Designing an antibody Fv against an HTH domain-containing protein from Flavobacteriales

The target is an HTH domain-containing protein from Flavobacteriales, with this sequence: MDIRIIIRIHNLVHIQQTGSPKSLAENLKLSERMVYHYLNYMKLEMNAPIVYNFKKQSYCYTEDAGFCFVRN
The starting binder is an antibody Fv, made of a VH and a VL chain: VH: QVQLVQSGAELKKPGSSVKVSCKASGYTIYDNPVNWVKQAPGQGLEWIGRINPALGKIHYNQDFKDKATLTVDKSTNTAYMELSSLRSEDTAVYYCARGKNKIVLDWGQGTLVTVSS VL: DIQMTQSPSTLSASVGDRVTITCKASENIVHQVSWYQQKPGKAPKLLIYGAVSLYTGVPSRFSGSGSGTDFTLTISSLQPDDFATYYCGQQLYHPPTFGQGTKVEVK

Predicted starting complex, target first:
């Protein structure tokens, strides 16, 4: 998993402008299958509350979500 | 080593109620939704509901809204499903399962509830 | 409610066969489908989530594909442990629903 791709997906989901799975794949220069792997990883491993919204034609967060770095 | 261990089989009379327990180990049940699924003898899978105790949300399949009540006890890391007004068509194996972002993951071993006169 | 229709209902296969099971959703669910394996007297086990992703500990001979309404579970080379009933399920729309199951049995 490339963290740069995850960040790009996050930014698009956050502003509700991913497009359809096909459009997102074209934007990221990935296959649709690879986009699904990224979304699945974000949902399961990163606990991201992502759901596809057909009215907006975008993946959206169902609640507040973001990335942060934790100081040690 | 996520594990869900359910209470044992129950033999019940029509009109009574039953409370099935589902004890989690290897994770904190309070932080993950718990799903409940019915499988009648020789039949497929039917989703009953989901409880997300951290968000204070419970979702029921409309077909079970007046049948099932879902709760979680954080102190014992245990989920419960109570079935009321039992009838013969409630005879089934009932499963609990760990959920995460609407993905059903690990399943308990199942609890057979038999309703007979 | 979203109807999940599996094909075939029963299939007979031999060890080493390539097995393909399909699942059709009554509405577009993008890739929000999971596949489960169940053996008699046992709980279902998650195999594939999000149409394509292998769950932890699942052998690589299992794979998933599809998007929209048409989804496929493939077993590249059937093993003795793979004789079981398989279910697809969707959780995009409320309520979550399952297919009726596909029994894979010894030829």
All structures here are computed, and each effect was inferred by comparing how a structure prediction model rated the interfaces, not by measurement. Residues are numbered sequentially along each chain.

The first design made one change, Q to D at position 32 of VL, in CDR-L1. Predicted affinity increased greatly, and D32 was carried forward. Q32 had formed a hydrogen bond with target K43; D32 formed a salt bridge with it instead. The likely reason is charge, since an acid suits a lysine better than a neutral amide does. The gain came even though VL H31 lost a hydrogen bond to target N40 and VL S67 lost one to target Y36.

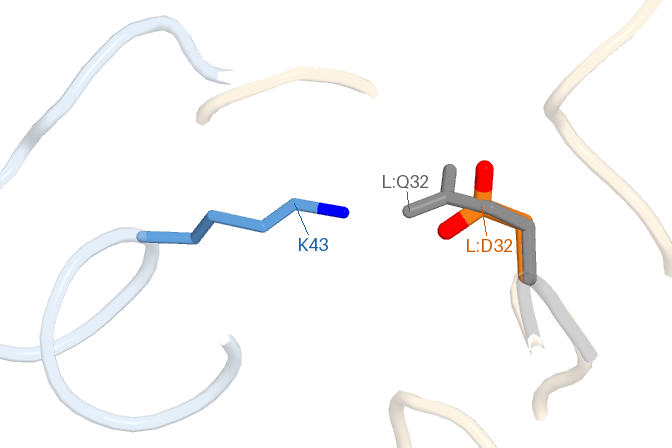
Close-up of Q to D at position 32 of VL, with target K43; the old side chain is gray, the new one orange and the target blue. Here and below, any dashes link polar atoms that lie close in one sampled model; the description keeps to bonds found in a majority of the models.

The next design combined K to Y at position 100 of VH, in CDR-H3, with V to I at position 30 and H to S at position 31 of VL, both in CDR-L1. It was predicted to be strongly deleterious, so the current lead stayed as it was. In the lead, the K100 side chain hydrogen-bonded to the backbone of target L44 and lay against L44 and N47. V30 sat against target P21, Y52 and F54, while H31 packed against Y36 and Y59 and hydrogen-bonded to Y59. With all three changed, the model could not place the binder reliably. Losing the positive charge at position 100 may have contributed, but the changes were not separated.

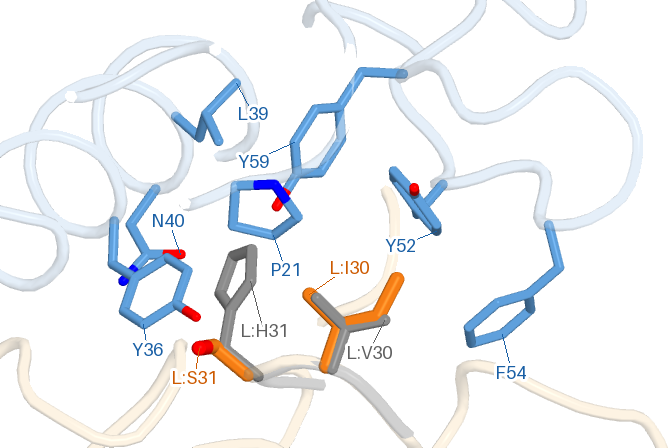
Close-up of V to I at position 30 and H to S at position 31 of VL, laid onto the earlier design's pose, with target P21, Y36, Y52, F54 and Y59 among the residues drawn.

Another design changed K to N at position 100 of VH, N to T at position 28 of VL and D to N at position 32 of VL. Predicted binding was greatly reduced, and none of the changes was kept. N28 had rested against target F54, K100 had held L44 and N47, and D32 had paired with K43. No dependable placement emerged for the new version. Two charged side chains had become neutral at once, a plausible cause, though the design cannot say which mattered more.

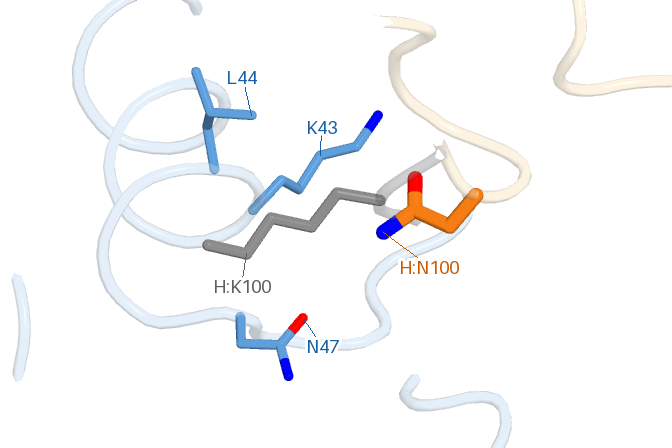
Close-up of K to N at position 100 of VH, laid onto the earlier design's pose, with target K43, L44 and N47.

Then came L to I at position 55 of VH, in CDR-H2, K to A at position 100 of VH, and Y to W at position 93 of VL, in CDR-L3. The modelled interaction became far weaker, and the lead was retained. A100 kept only a marginal contact with target L44, and VH N101 lost its hydrogen bond to target N47. I55 lost the slight contact L55 had made with target E63. W93 did settle against target F54, where Y93 had made little contact, but this did not rescue the design. The short A side chain probably could not replace what K100 supplied.

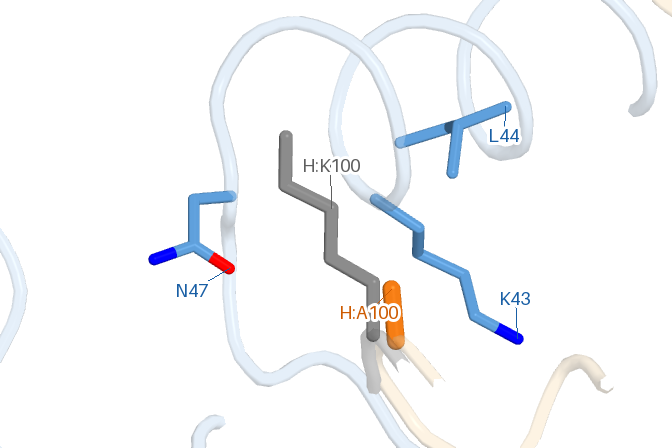
Close-up of K to A at position 100 of VH, with target K43, L44 and N47.

Two changes in CDR-L1 followed: N to L at position 28 and V to T at position 30 of VL. Together they were predicted to be deleterious, and the lead did not change. L28 still packed against target F54. T30 kept its contacts with Y52 and F54 but lost P21, perhaps because T is more polar than V. Nearby, VL H31 exchanged its hydrogen bond to target Y59 for one to N40. The loss belongs to the pair, not to either change alone.

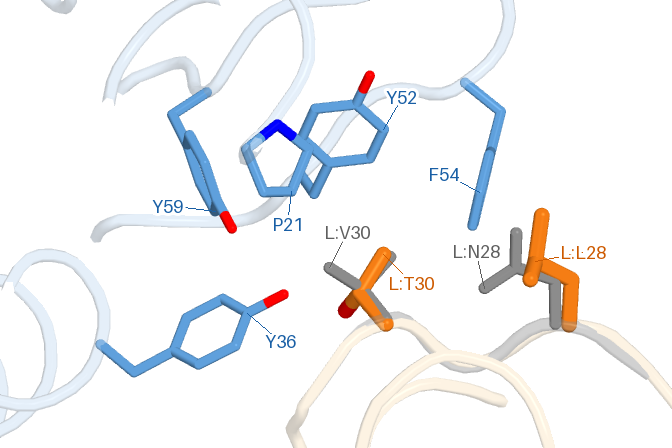
Close-up of V to T at position 30 and N to L at position 28 of VL, with target P21, Y36, Y52, F54 and Y59.

The following design carried N to W at position 101 of VH, in CDR-H3, D to Y at position 32 of VL, and Y to I at position 55 of VL, in CDR-L2. Predicted affinity decreased sharply, and the lead stood. The N101 side chain had hydrogen-bonded to the backbone of target K43 and A48 and to N47, D32 had paired with K43, and Y55 had lain against L44. The model gave no trustworthy arrangement for the replacements. W is much larger than N and Y carries no acid, so either could have hurt.

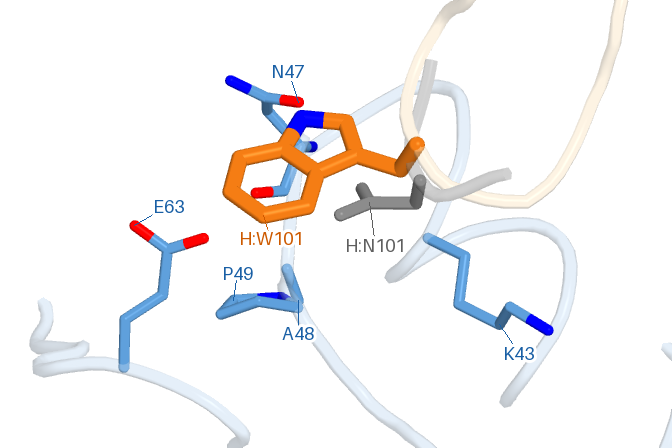
Close-up of N to W at position 101 of VH, laid onto the earlier design's pose, with target K43, N47, A48, P49 and E63.

Next, CDR-L3 of VL received L to Q at position 92 and Y to F at position 93. Predicted binding was improved, and both changes joined the current lead. The Q92 side chain formed a hydrogen bond to the backbone of target Y52 while still packing against F54, the only contact L92 had made. F93 packed against F54 more firmly than Y93 had. A polar group at 92 beside an aromatic ring at 93 seems to suit this patch, though the two were not tested apart.

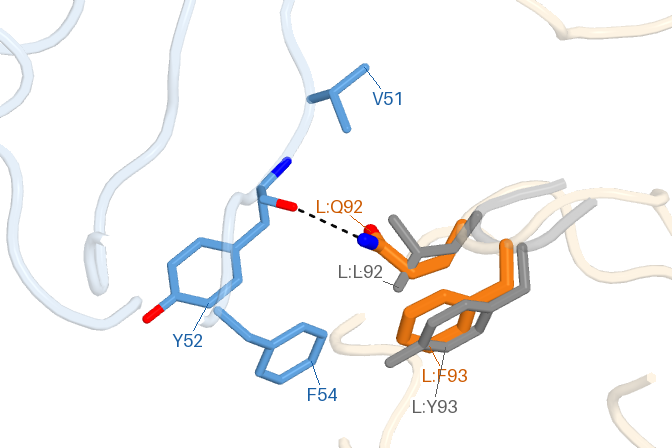
Close-up of L to Q at position 92 and Y to F at position 93 of VL, with target V51, Y52 and F54.

One design paired L to Y at position 55 of VH with G to Y at position 50 of VL, in CDR-L2. The pair was predicted to be strongly deleterious, leaving the lead unchanged. L55 had packed against target D64, and the backbone of G50 had hydrogen-bonded to target N40. Neither contact could be modelled reliably afterwards. Putting a large ring where G has no side chain may have crowded the interface.

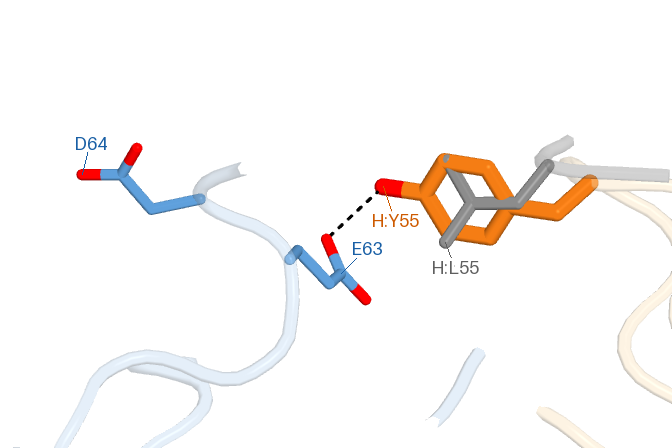
Close-up of L to Y at position 55 of VH, with target E63 and D64.

A further design made three changes: L to V at position 105 of VH, in CDR-H3, Y to W at position 49 of VL, in the framework, and G to K at position 50 of VL. The modelled interaction was much weaker, and nothing was adopted. L105 had packed against target L44. Y49 had touched N40 and L44 and, like G50, made a backbone hydrogen bond to N40. The prediction no longer held a clear placement. Bulk at position 50 is again a possible cause, but not an isolated one.

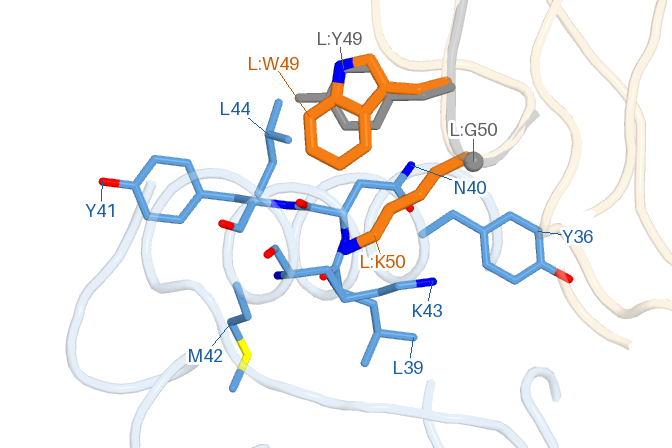
Close-up of G to K at position 50 and Y to W at position 49 of VL, laid onto the earlier design's pose, with target N40, K43 and L44 among the residues drawn.

N to R at position 101 of VH was then combined with D to E at position 32 of VL. Predicted affinity fell steeply, so the lead held. E32 kept the salt bridge to target K43. R101, however, lost the hydrogen bonds to K43, A48 and the N47 side chain, bonding instead to the N47 backbone and packing against N47, A48 and P49. Placing a larger, positively charged side chain near K43 may be unfavorable.

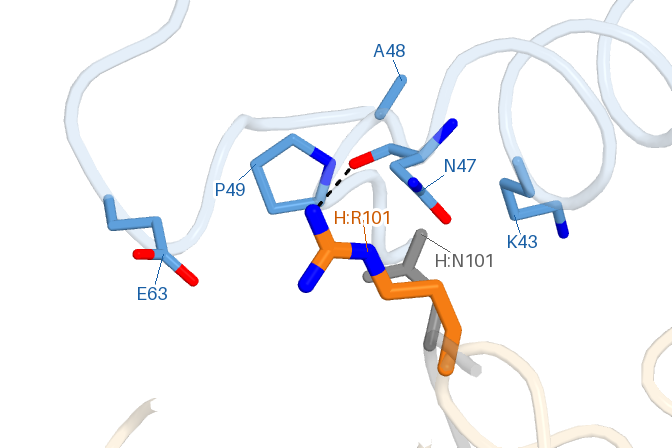
Close-up of N to R at position 101 of VH, with target K43, N47, A48, P49 and E63.

After that, K to D at position 100 of VH was joined by Q to M at position 92 and F to R at position 93 of VL. Predicted binding was greatly reduced, and the lead was kept. D100 touched only target L44, and VH N101 lost its hydrogen bond to N47. M92 packed against Y52 and F54 without Q92's hydrogen bond, while R93 still lay against F54. Reversing the charge at position 100 is a likely contributor.

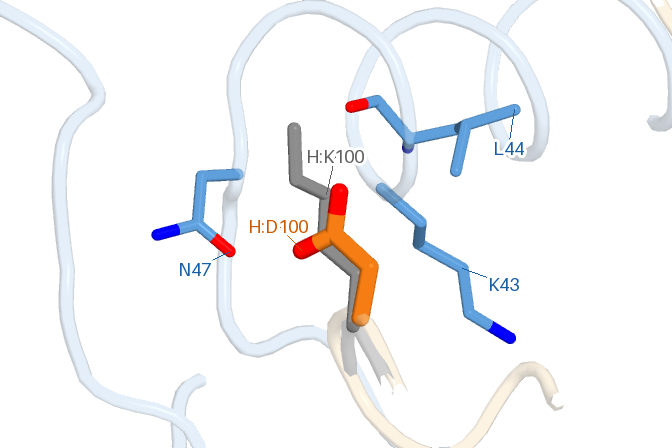
Close-up of K to D at position 100 of VH, with target K43, L44 and N47.

A single change, I to V at position 29 of VH, in CDR-H1, was predicted to be neutral and was not carried forward. Neither side chain had a steady contact with the target, which fits the lack of effect.

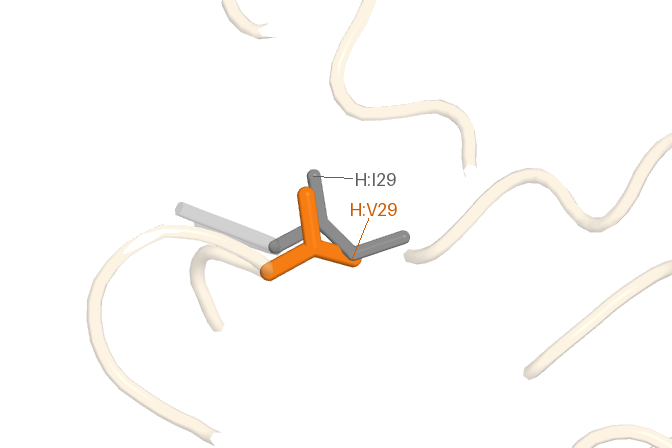
Close-up of I to V at position 29 of VH, with no target residue near enough to be drawn.

L to N at position 55 and K to R at position 100, both in VH, left predicted affinity essentially unchanged, and neither was adopted. N55 lost the contact with target D64, whereas R100 reproduced K100's hydrogen bond to the L44 backbone and its packing against L44 and N47. R is also long and positively charged, which probably explains the match.

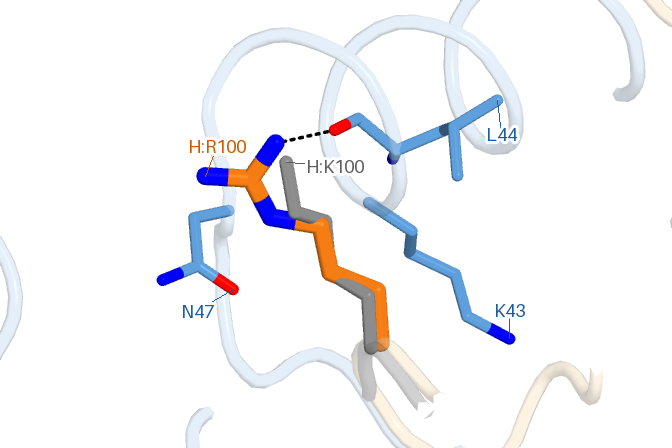
Close-up of K to R at position 100 of VH, with target K43, L44 and N47.

K to R at position 100 returned, this time with N to D at position 32, in CDR-H1, and A to K at position 54, in CDR-H2, all in VH. Predicted binding improved, and all three changes entered the current lead. R100 kept the contacts of K100, and VH N101 and I103 now packed against target K43. Positions 32 and 54 had no steady target contact before or after, so the contacts do not show how the gain was shared.

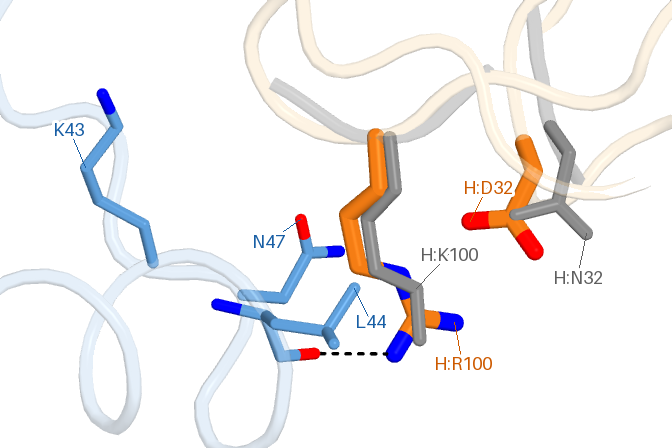
Close-up of K to R at position 100 and N to D at position 32 of VH, with target K43, L44 and N47.

Another trio comprised H to W at position 59 of VH, in CDR-H2, N to L at position 101 of VH, and H to I at position 31 of VL. It was predicted to be deleterious, and the lead remained. W59 stayed against target D64. L101 packed against K43, N47, A48, P49 and A65 but gave up every hydrogen bond of N101, and I31 kept Y36 but lost Y59. Added nonpolar contact may not repay lost polar contacts here.

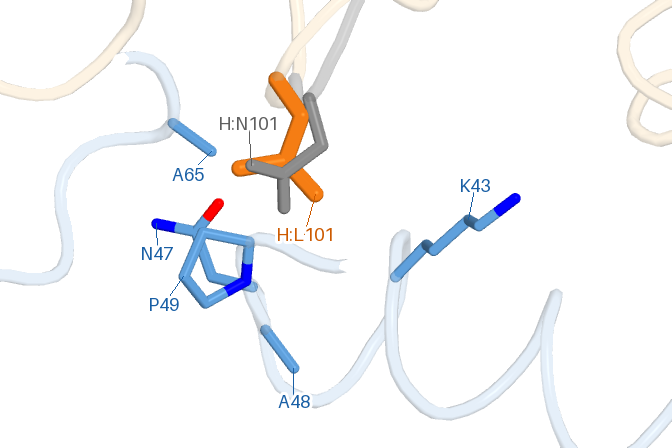
Close-up of N to L at position 101 of VH, with target K43, N47, A48, P49 and A65.

Y to Q at position 49 and Q to L at position 92, both in VL, were tried together. The modelled interaction became far weaker, and the lead was untouched. Y49 had bonded through its backbone to target N40 and packed against N40 and L44; Q92 had bonded to the Y52 backbone and packed against F54. The binder could not be placed with confidence. L cannot make the side-chain hydrogen bond of Q, but the share due to each change is unknown.

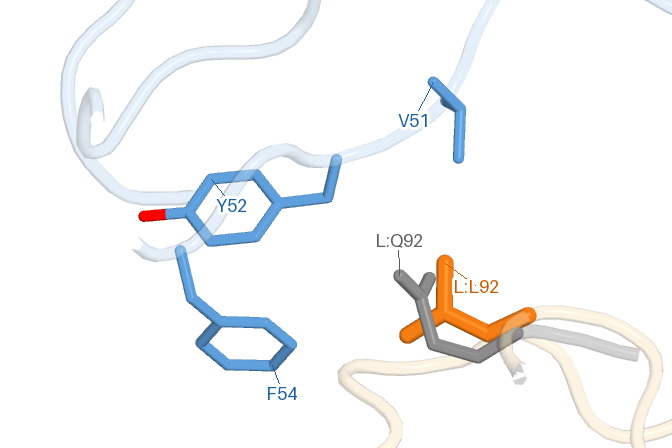
Close-up of Q to L at position 92 of VL, laid onto the earlier design's pose, with target V51, Y52 and F54.

L to I at position 55 of VH, made alone, had no appreciable effect on predicted binding and was not adopted. The contact merely moved from target E63 to neighboring D64, and the two side chains are similar in size and polarity.

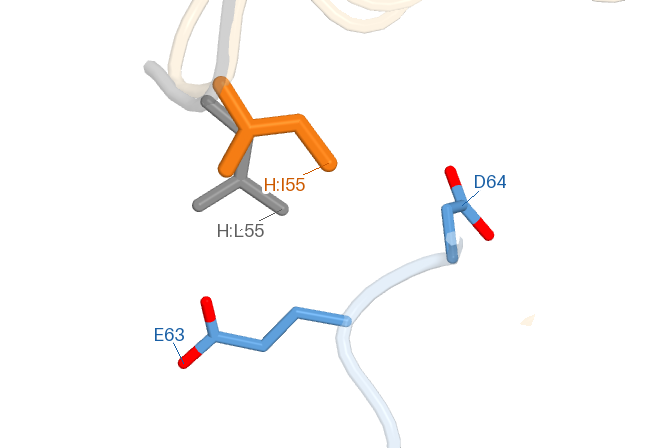
Close-up of L to I at position 55 of VH, with target E63 and D64.

Y to L at position 49 of VL, also alone, was predicted to be neutral, and the lead kept Y49. L49 preserved the backbone hydrogen bond to target N40 and the packing against N40 and L44, although VH I103 lost its contact with K43. An aromatic ring does not seem essential here.

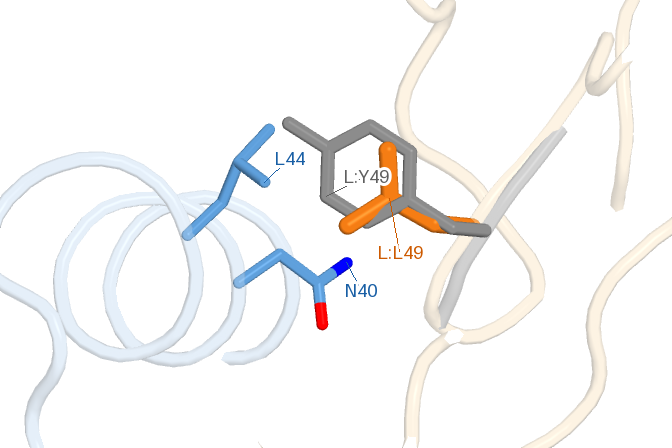
Close-up of Y to L at position 49 of VL, with target N40 and L44.

The overall best design carries D32, K54 and R100 in VH and D32, Q92 and F93 in VL, and its predicted affinity is far above that of the start: VH: QVQLVQSGAELKKPGSSVKVSCKASGYTIYDDPVNWVKQAPGQGLEWIGRINPKLGKIHYNQDFKDKATLTVDKSTNTAYMELSSLRSEDTAVYYCARGRNKIVLDWGQGTLVTVSS VL: DIQMTQSPSTLSASVGDRVTITCKASENIVHDVSWYQQKPGKAPKLLIYGAVSLYTGVPSRFSGSGSGTDFTLTISSLQPDDFATYYCGQQQFHPPTFGQGTKVEVK

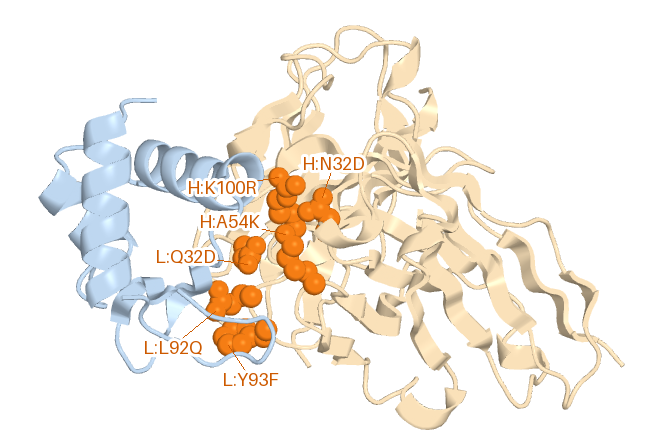
The whole final complex, with the target pale blue, the binder pale orange and the side chains that differ from the start shown as orange spheres.

What the predictions favor is a binder that answers K43 with an acid. D at position 32 of VL was the one large gain seen from a single change. E kept the salt bridge, but only in a design that also altered position 101, so its own value is unresolved. At position 100 of VH, a long, positively charged side chain, K or R, reaches the L44 backbone and packs beside N47; Y, N, A and D all appeared in much weaker designs, always with other changes. At position 101, N offers a compact set of hydrogen bonds around K43, N47 and A48, and W, R and L all came in losing combinations.

Around F54, the predictions favor Q at position 92 of VL with an aromatic residue, F, at 93, and they give reason to keep N28, V30 and H31. G50 is best left small, since both Y and K there accompanied large losses. Position 49 accepts Y or L, and position 55 of VH accepts L or I. D32 and K54 in VH are supported only as part of a group with R100. The main things to avoid are losing the charges that face K43 and L44, and trading N101's hydrogen bonds for bulk.